# Substitutions in a minibinder against a bacterial CopG domain protein

The target was a bacterial ribbon-helix-helix protein, CopG domain-containing.

Target sequence: MGTMAIKDDYIKIRVSKEQKALFKDIAKKKNISMSKFIIVSTEERALREKEKFEGTNSLELRVSELEKKLQEIKFKMESQKAEKKSFFKILRNRLTN

Starting binder sequence: SDEERERARRELIEEAERMIARLKRSLKINEKHQDELDEAYDEVPPSDEKLMRRLRFLRAVIAKIIRDNREDLAEIKALLKILKAL

Structure prediction before any mutation:
Amino acid sequence: MGTMAIKDDYIKIRVSKEQKALFKDIAKKKNISMSKFIIVSTEERALREKEKFEGTNSLELRVSELEKKLQEIKFKMESQKAEKKSFFKILRNRLTN
Amino acid sequence: SDEERERARRELIEEAERMIARLKRSLKINEKHQDELDEAYDEVPPSDEKLMRRLRFLRAVIAKIIRDNREDLAEIKALLKILKAL
Repeated sequence: MGTMAIKDDYIKIRVSKEQKALFKDIAKKKNISMSKFIIVSTEERALREKEKFEGTNSLELRVSELEKKLQEIKFKMESQKAEKKSFFKILRNRLTN
Repeated sequence: SDEERERARRELIEEAERMIARLKRSLKINEKHQDELDEAYDEVPPSDEKLMRRLRFLRAVIAKIIRDNREDLAEIKALLKILKAL
């Protein structure tokens, strides 16, 4: 939808005179209000940051799951090393007798 | 006795074959996990240094696991070859 969202709340911010002049100047060059310039620019940045965090959260869950699997594998390797050691011990005993 | 020796040899061959099968399955699974870690590493934003370090560590761990698996597999395969030649 290209329709502007319903404005049902407000944000009050303090800015320097220089910041306000800059925002007003750029908004004018873009043929939009200063309010619209701030809203659109801030929303675009917020959506980019949100996408980054959501991707990172999903990625972190995948990495945590892999880390658990690697821990399980490390425990299994200790058992496998003992099994191999036992196998060679049996081999030595049976072939020398 | 010769019969006990031959029976022992055949039992060791079967055990070695079971060990080889388990190691091959483990290697295949571990290589899949390595691919998953490599894929995750490619997806990390460059600015996320903490996650980058964590993934570099995990990739080193899985690489060592795979090396150890391959060494064990080669060792048991060599032994199996000797056992079958007797």

All structures, and all gains, losses and unchanged outcomes described here, were estimated by computation rather than measured.

## The central helical surfaces

The first mutant combined I to P at position 62 with D to K at position 68, and was predicted to bind more weakly than the starting design. Binder P62 still touched target L70, but proline tends to distort a helix, and nearby I65 lost contact with target I73. Binder D68 had rested against target M77, whereas K68 placed a positive charge near target K84. Either change could have been responsible.

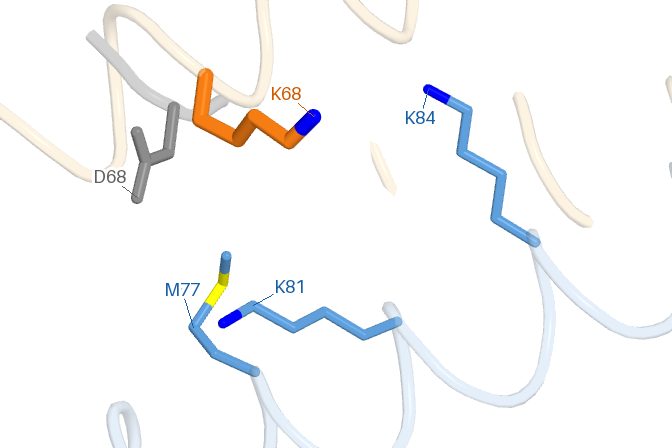
D to K at position 68 beside target M77, K81 and K84, with the old side chain gray, the new one orange and target residues blue. These views use one predicted model apiece and draw its polar contacts as dashes; the text counts only contacts that most of the models share.

Substituting L to A at position 51 and D to Y at position 68 gave far weaker predicted binding. Binder L51 had lain against target L59, E60 and V63, a surface that alanine is probably too short to cover. The mutant could not be placed reliably on the target, so its contacts, including those of the bulky Y68, were unknown.

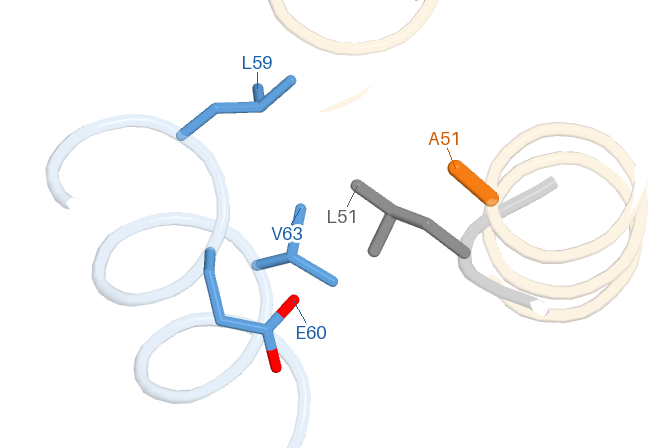
L to A at position 51, with target L59, E60 and V63.

With A to I at position 8 and H to Y at position 33, the binder was predicted to bind more tightly. Binder H33 had contacted only target K69. Y33 spread across target L66, K69, L70 and I73 and formed a hydrogen bond to the L66 backbone, a good use of a large ring with a polar tip. Binder I8 only grazed target R94, against which A8 had packed. The tyrosine therefore seemed the likelier contributor, although it was not tested alone. Both substitutions were carried forward, making this the best design so far.

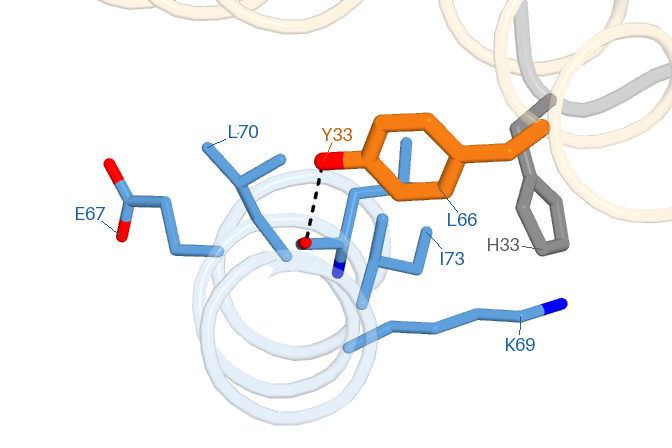
H to Y at position 33, with target L66, E67, K69, L70 and I73.

## The flanking contacts of both helices

A mutant carrying E to V at position 36 and E to W at position 75 was predicted to bind about as tightly as the best design so far, and was not kept. Binder position 36 remained marginal to target L66. E75 had formed a salt bridge with target K84 and touched F88, whereas W75 lay against target K84, F87 and F88. Added aromatic packing may have offset the lost charge pair.

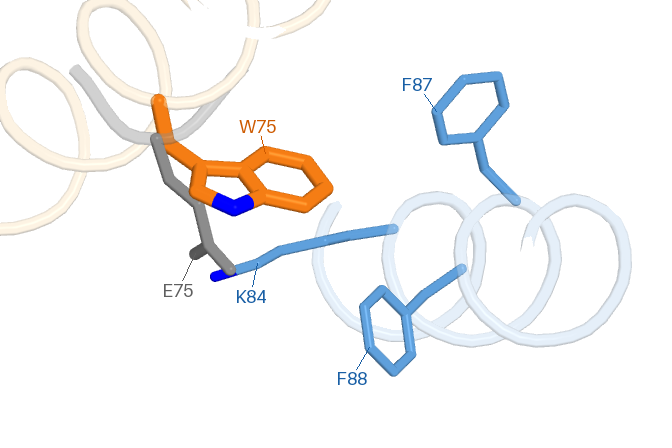
E to W at position 75, with target K84, F87 and F88.

M to F at position 19, D to H at position 48 and L to W at position 58 together left predicted binding essentially unchanged. Binder F19 kept the methionine's contacts with target E83 and K84 but exchanged F87 for Q80. H48 removed a negative charge near target E60, and W58 extended from target E67 to L70 and Q71. Meanwhile, binder Y33 lost its hydrogen bond and its contact with target L70. The larger rings appeared to redistribute the packing, and none of the changes was retained.

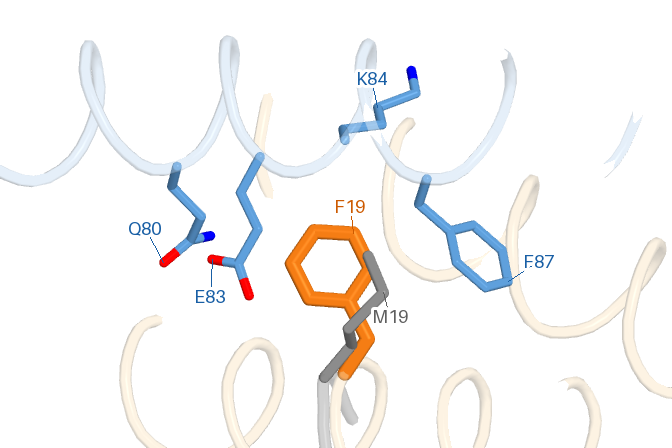
M to F at position 19, with target Q80, E83, K84 and F87.

When E to R at position 11 was paired with D to K at position 68, the binder was predicted to bind more weakly. Neither residue at position 11 made a stable contact with the target. Binder K68 packed against target M77 but again came close to K84, and binder Y33 lost its hydrogen bond. This repeated the earlier result with K68 and suggested repulsion from the target's lysines.

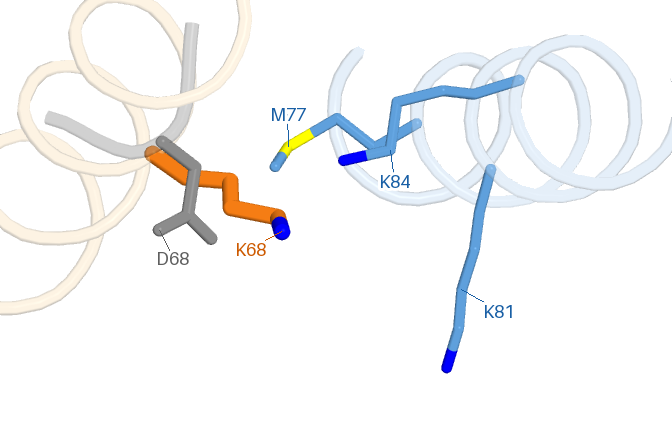
D to K at position 68, with target M77, K81 and K84.

Weaker binding was also predicted for R to Q at position 54 with E to K at position 75. Binder R54 had formed salt bridges with target E60 and E67, whereas neutral Q54 hydrogen-bonded to E67 and touched V63. K75 gave up the glutamate's contacts with target K84 and F88 and found no replacement. The loss of complementary charges at both sites was a plausible cause.

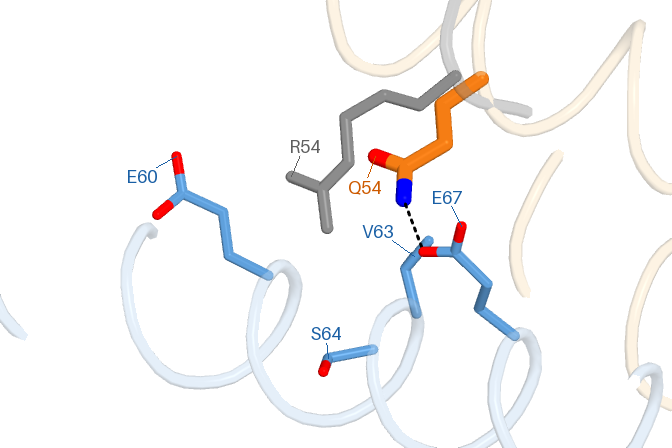
R to Q at position 54, with target E60, V63, S64 and E67.

## The connecting loop and the helix faces

The mutant with E to N at position 43, V to N at position 44 and L to M at position 55 was predicted to bind far more weakly. Binder N43 lost both the packing against target L59 and the salt bridge with R62. In the loop, V44 had grazed target L59, while N44 hydrogen-bonded to the backbone of target G55. Binder M55 reached target L59 as well as V63. These gains apparently did not compensate for the losses, which extended to the hydrogen bonds of binder S26 and Y33.

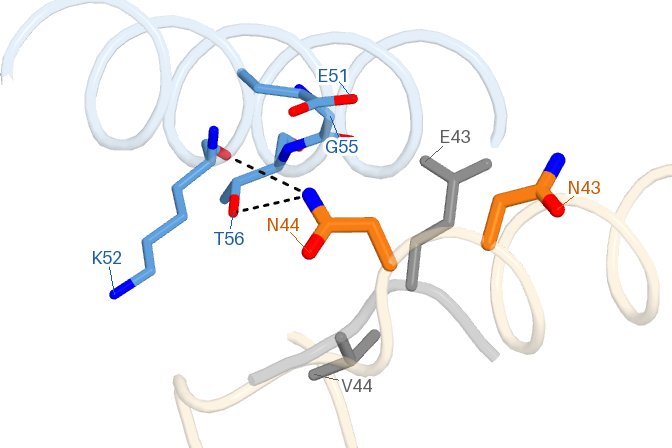
V to N at position 44 and E to N at position 43, with the old binder laid onto the new pose beside target E51, K52, G55 and T56.

Predicted binding scarcely moved with E to A at position 11, E to L at position 15 and L to V at position 58. Binder position 11 still had no lasting contact. L15 removed a negative charge near target E83 and packed against both E83 and F87, while V58 touched target L70 instead of E67. Binder D72 lost its salt bridge with target K81, perhaps cancelling any benefit. These substitutions were set aside.

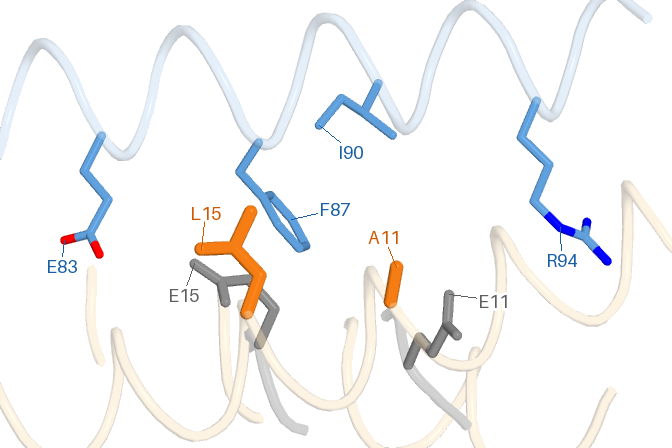
E to L at position 15 and E to A at position 11, with target E83, F87, I90 and R94.

Combining E to K at position 36, E to D at position 39 and I to T at position 65 likewise made no clear difference to predicted binding, and the mutant was not adopted. Binder K36 packed against target L66, and position 39 stayed at the fringe of target R62. The smaller, more polar T65 kept target M77 but lost I73. Binder Y33 also lost its hydrogen bond, so that bond alone did not appear to determine the outcome.

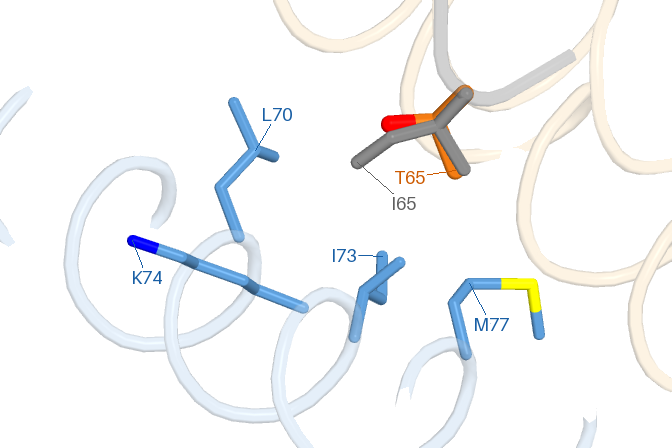
I to T at position 65, with target L70, I73, K74 and M77.

N to H at position 30, L to I at position 51 and R to V at position 54 produced a mutant predicted to bind much more weakly. No dependable arrangement of the complex emerged. Binder N30 had only brushed target I73, but L51 had covered target L59 and V63, and R54 had paired with target E60 and E67. Valine cannot form those salt bridges, and two new β-branched residues may also have weakened the start of the binder's second helix.

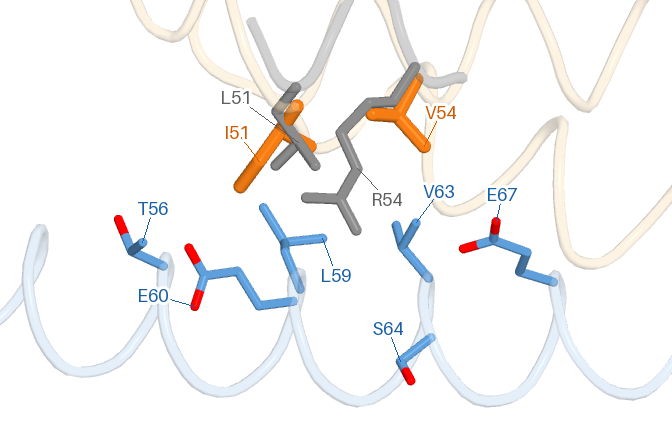
L to I at position 51 and R to V at position 54, with target T56, L59, E60, V63, S64 and E67.

## The patches around target L59 and F87

With L to Y at position 12, M to L at position 19 and E to R at position 43, predicted binding remained similar, and the changes were not kept. Binder Y12 extended beyond target F87 to I90, L91 and R94 and hydrogen-bonded to the I90 backbone. L19, however, retained only target F87, losing E83 and K84. Binder R43 gave up the salt bridge with target R62 but still packed against L59, while binder E36 took over the pairing with R62. Gains and losses may have balanced.

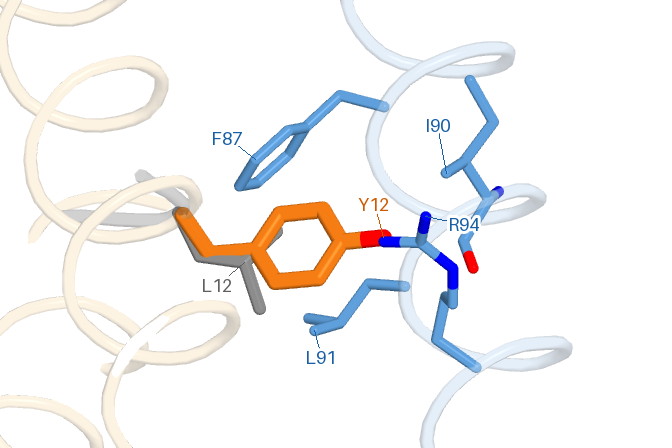
L to Y at position 12, with target F87, I90, L91 and R94.

The pair E to N at position 43 and K to A at position 81 was predicted to bind more weakly. Binder position 81 had no steady contact before or after. N43 lost the salt bridge with target R62 and hardly reached L59, and binder Y33 lost contact with target L70. Since arginine had been tolerated at position 43, a side chain long enough to cover L59 may have mattered more than its charge.

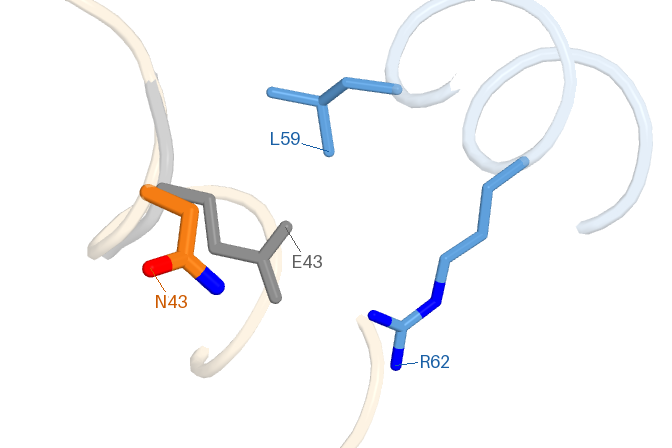
E to N at position 43, with target L59 and R62.

A large drop in predicted binding followed L to D at position 37, R to P at position 54 and D to Q at position 72. The binder's placement was too uncertain to assign new contacts. D37 introduced a charge where leucine had met target L66, P54 put proline in a helix in place of the partner of target E60 and E67, and Q72 removed the charge that had paired with target K81 and K84. Any of these could have contributed.

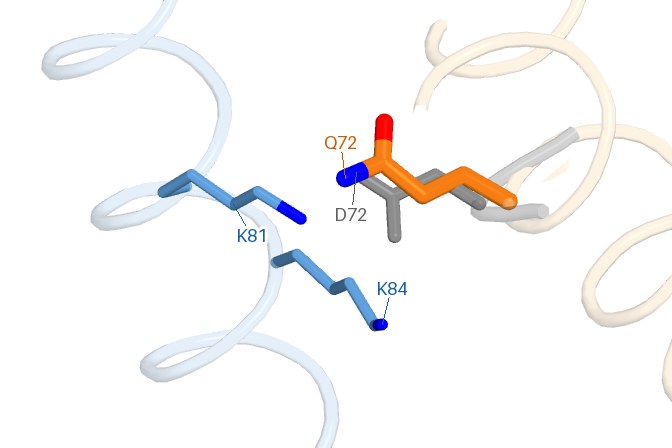
D to Q at position 72, with the mutant laid onto the earlier design's pose beside target K81 and K84.

Given E to D at position 15 and L to F at position 51, the binder was predicted to bind more weakly. Binder D15 still touched target F87, and F51 met target L59 and V63 as leucine had. These local contacts did not explain the result. Binder S26 and Y33 lost their hydrogen bonds, possibly because the larger ring shifted the helices.

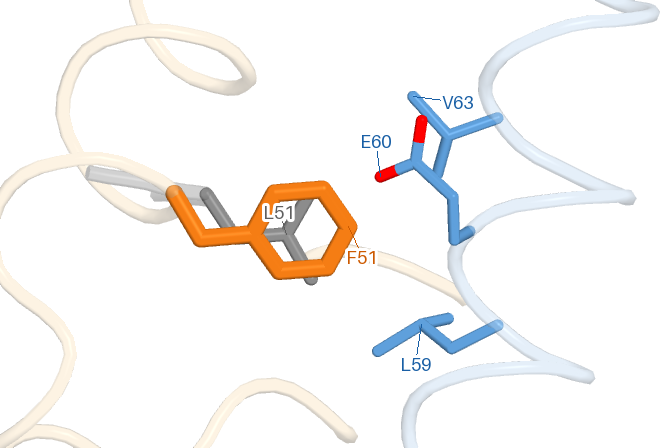
L to F at position 51, with target L59, E60 and V63.

## The polar surface from target Q80 to K84

L to M at position 55, D to N at position 68 and E to D at position 75 had little combined effect on predicted binding and were not carried forward. Binder M55 preserved the contact with target V63. N68 packed against target M77 and hydrogen-bonded to K81, both of which D68 had only skimmed. The shorter D75 kept the salt bridge with target K84 but no longer reached F88, a loss that may have offset the new bond.

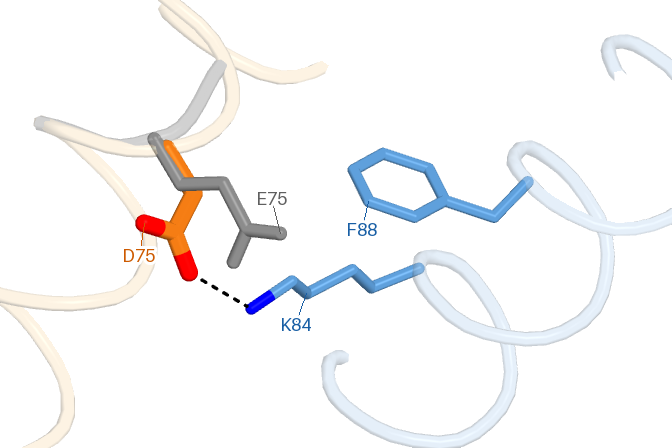
E to D at position 75, with target K84 and F88.

The mutant with E to Q at position 15, R to S at position 22 and D to S at position 68 was predicted to bind more tightly, and all three substitutions were kept. Binder Q15 replaced a like-charge approach to target E83 with a hydrogen bond while still packing against F87. S22 traded the arginine's salt bridge with target E83 for hydrogen bonds to Q80, and S68 hydrogen-bonded to target K81. Binder L58 also gained contacts with target L66 and L70. Neutral polar groups seemed to suit this mixed-charge surface, although their separate effects were not resolved.

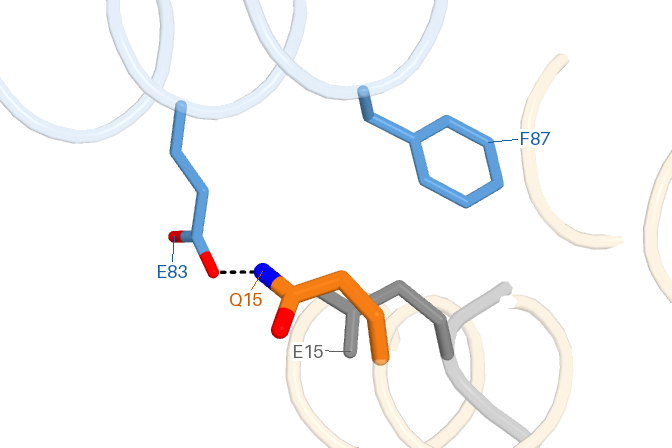
E to Q at position 15, with target E83 and F87.

## The whole interface

This last mutant was the best design overall and was predicted to bind far more tightly than the starting design, with a confidently modelled interface. It carried I8, Q15, S22, Y33 and S68.

Final binder sequence: SDEERERIRRELIEQAERMIASLKRSLKINEKYQDELDEAYDEVPPSDEKLMRRLRFLRAVIAKIIRSNREDLAEIKALLKILKAL

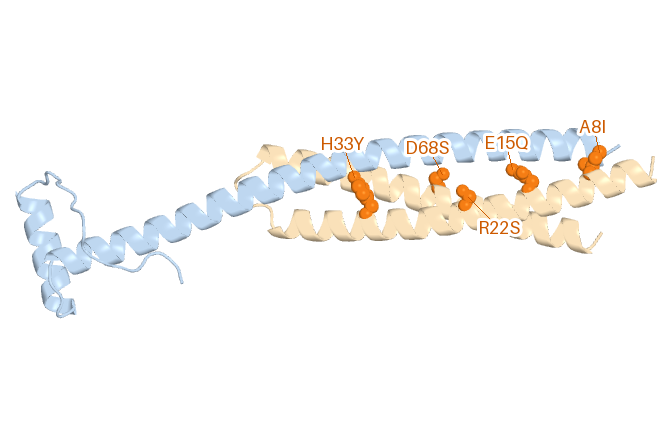
The final complex, with the target pale blue, the binder pale orange and side chains that differ from the start shown as orange spheres.

The predictions favored nonpolar coverage along the target helix. Binder L51 and L55 covered the region of target L59 and V63; Y33, L37, L58, V61, I62 and I65 covered the stretch from target L66 to M77; and L12, M19, I76 and L79 met the patch of target F87, F88 and L91. An aromatic side chain with a hydrogen-bonding tip suited position 33, but extra bulk at positions 12, 19, 58 and 75 brought no net gain in the combinations tried.

Around this core, the predictions favored arginine at binder position 54 facing target E60 and E67, a long side chain at 43 over target L59, and an acid at 72 facing target K81 and K84. Position 75 accepted an acid or tryptophan. Neutral hydrogen-bonding residues at 15, 22 and 68 suited target E83, Q80 and K81, respectively. The features to avoid, all seen only alongside other substitutions, were lysine at 68 or 75, asparagine at 43, proline within the second helix, and replacement of L51 or R54.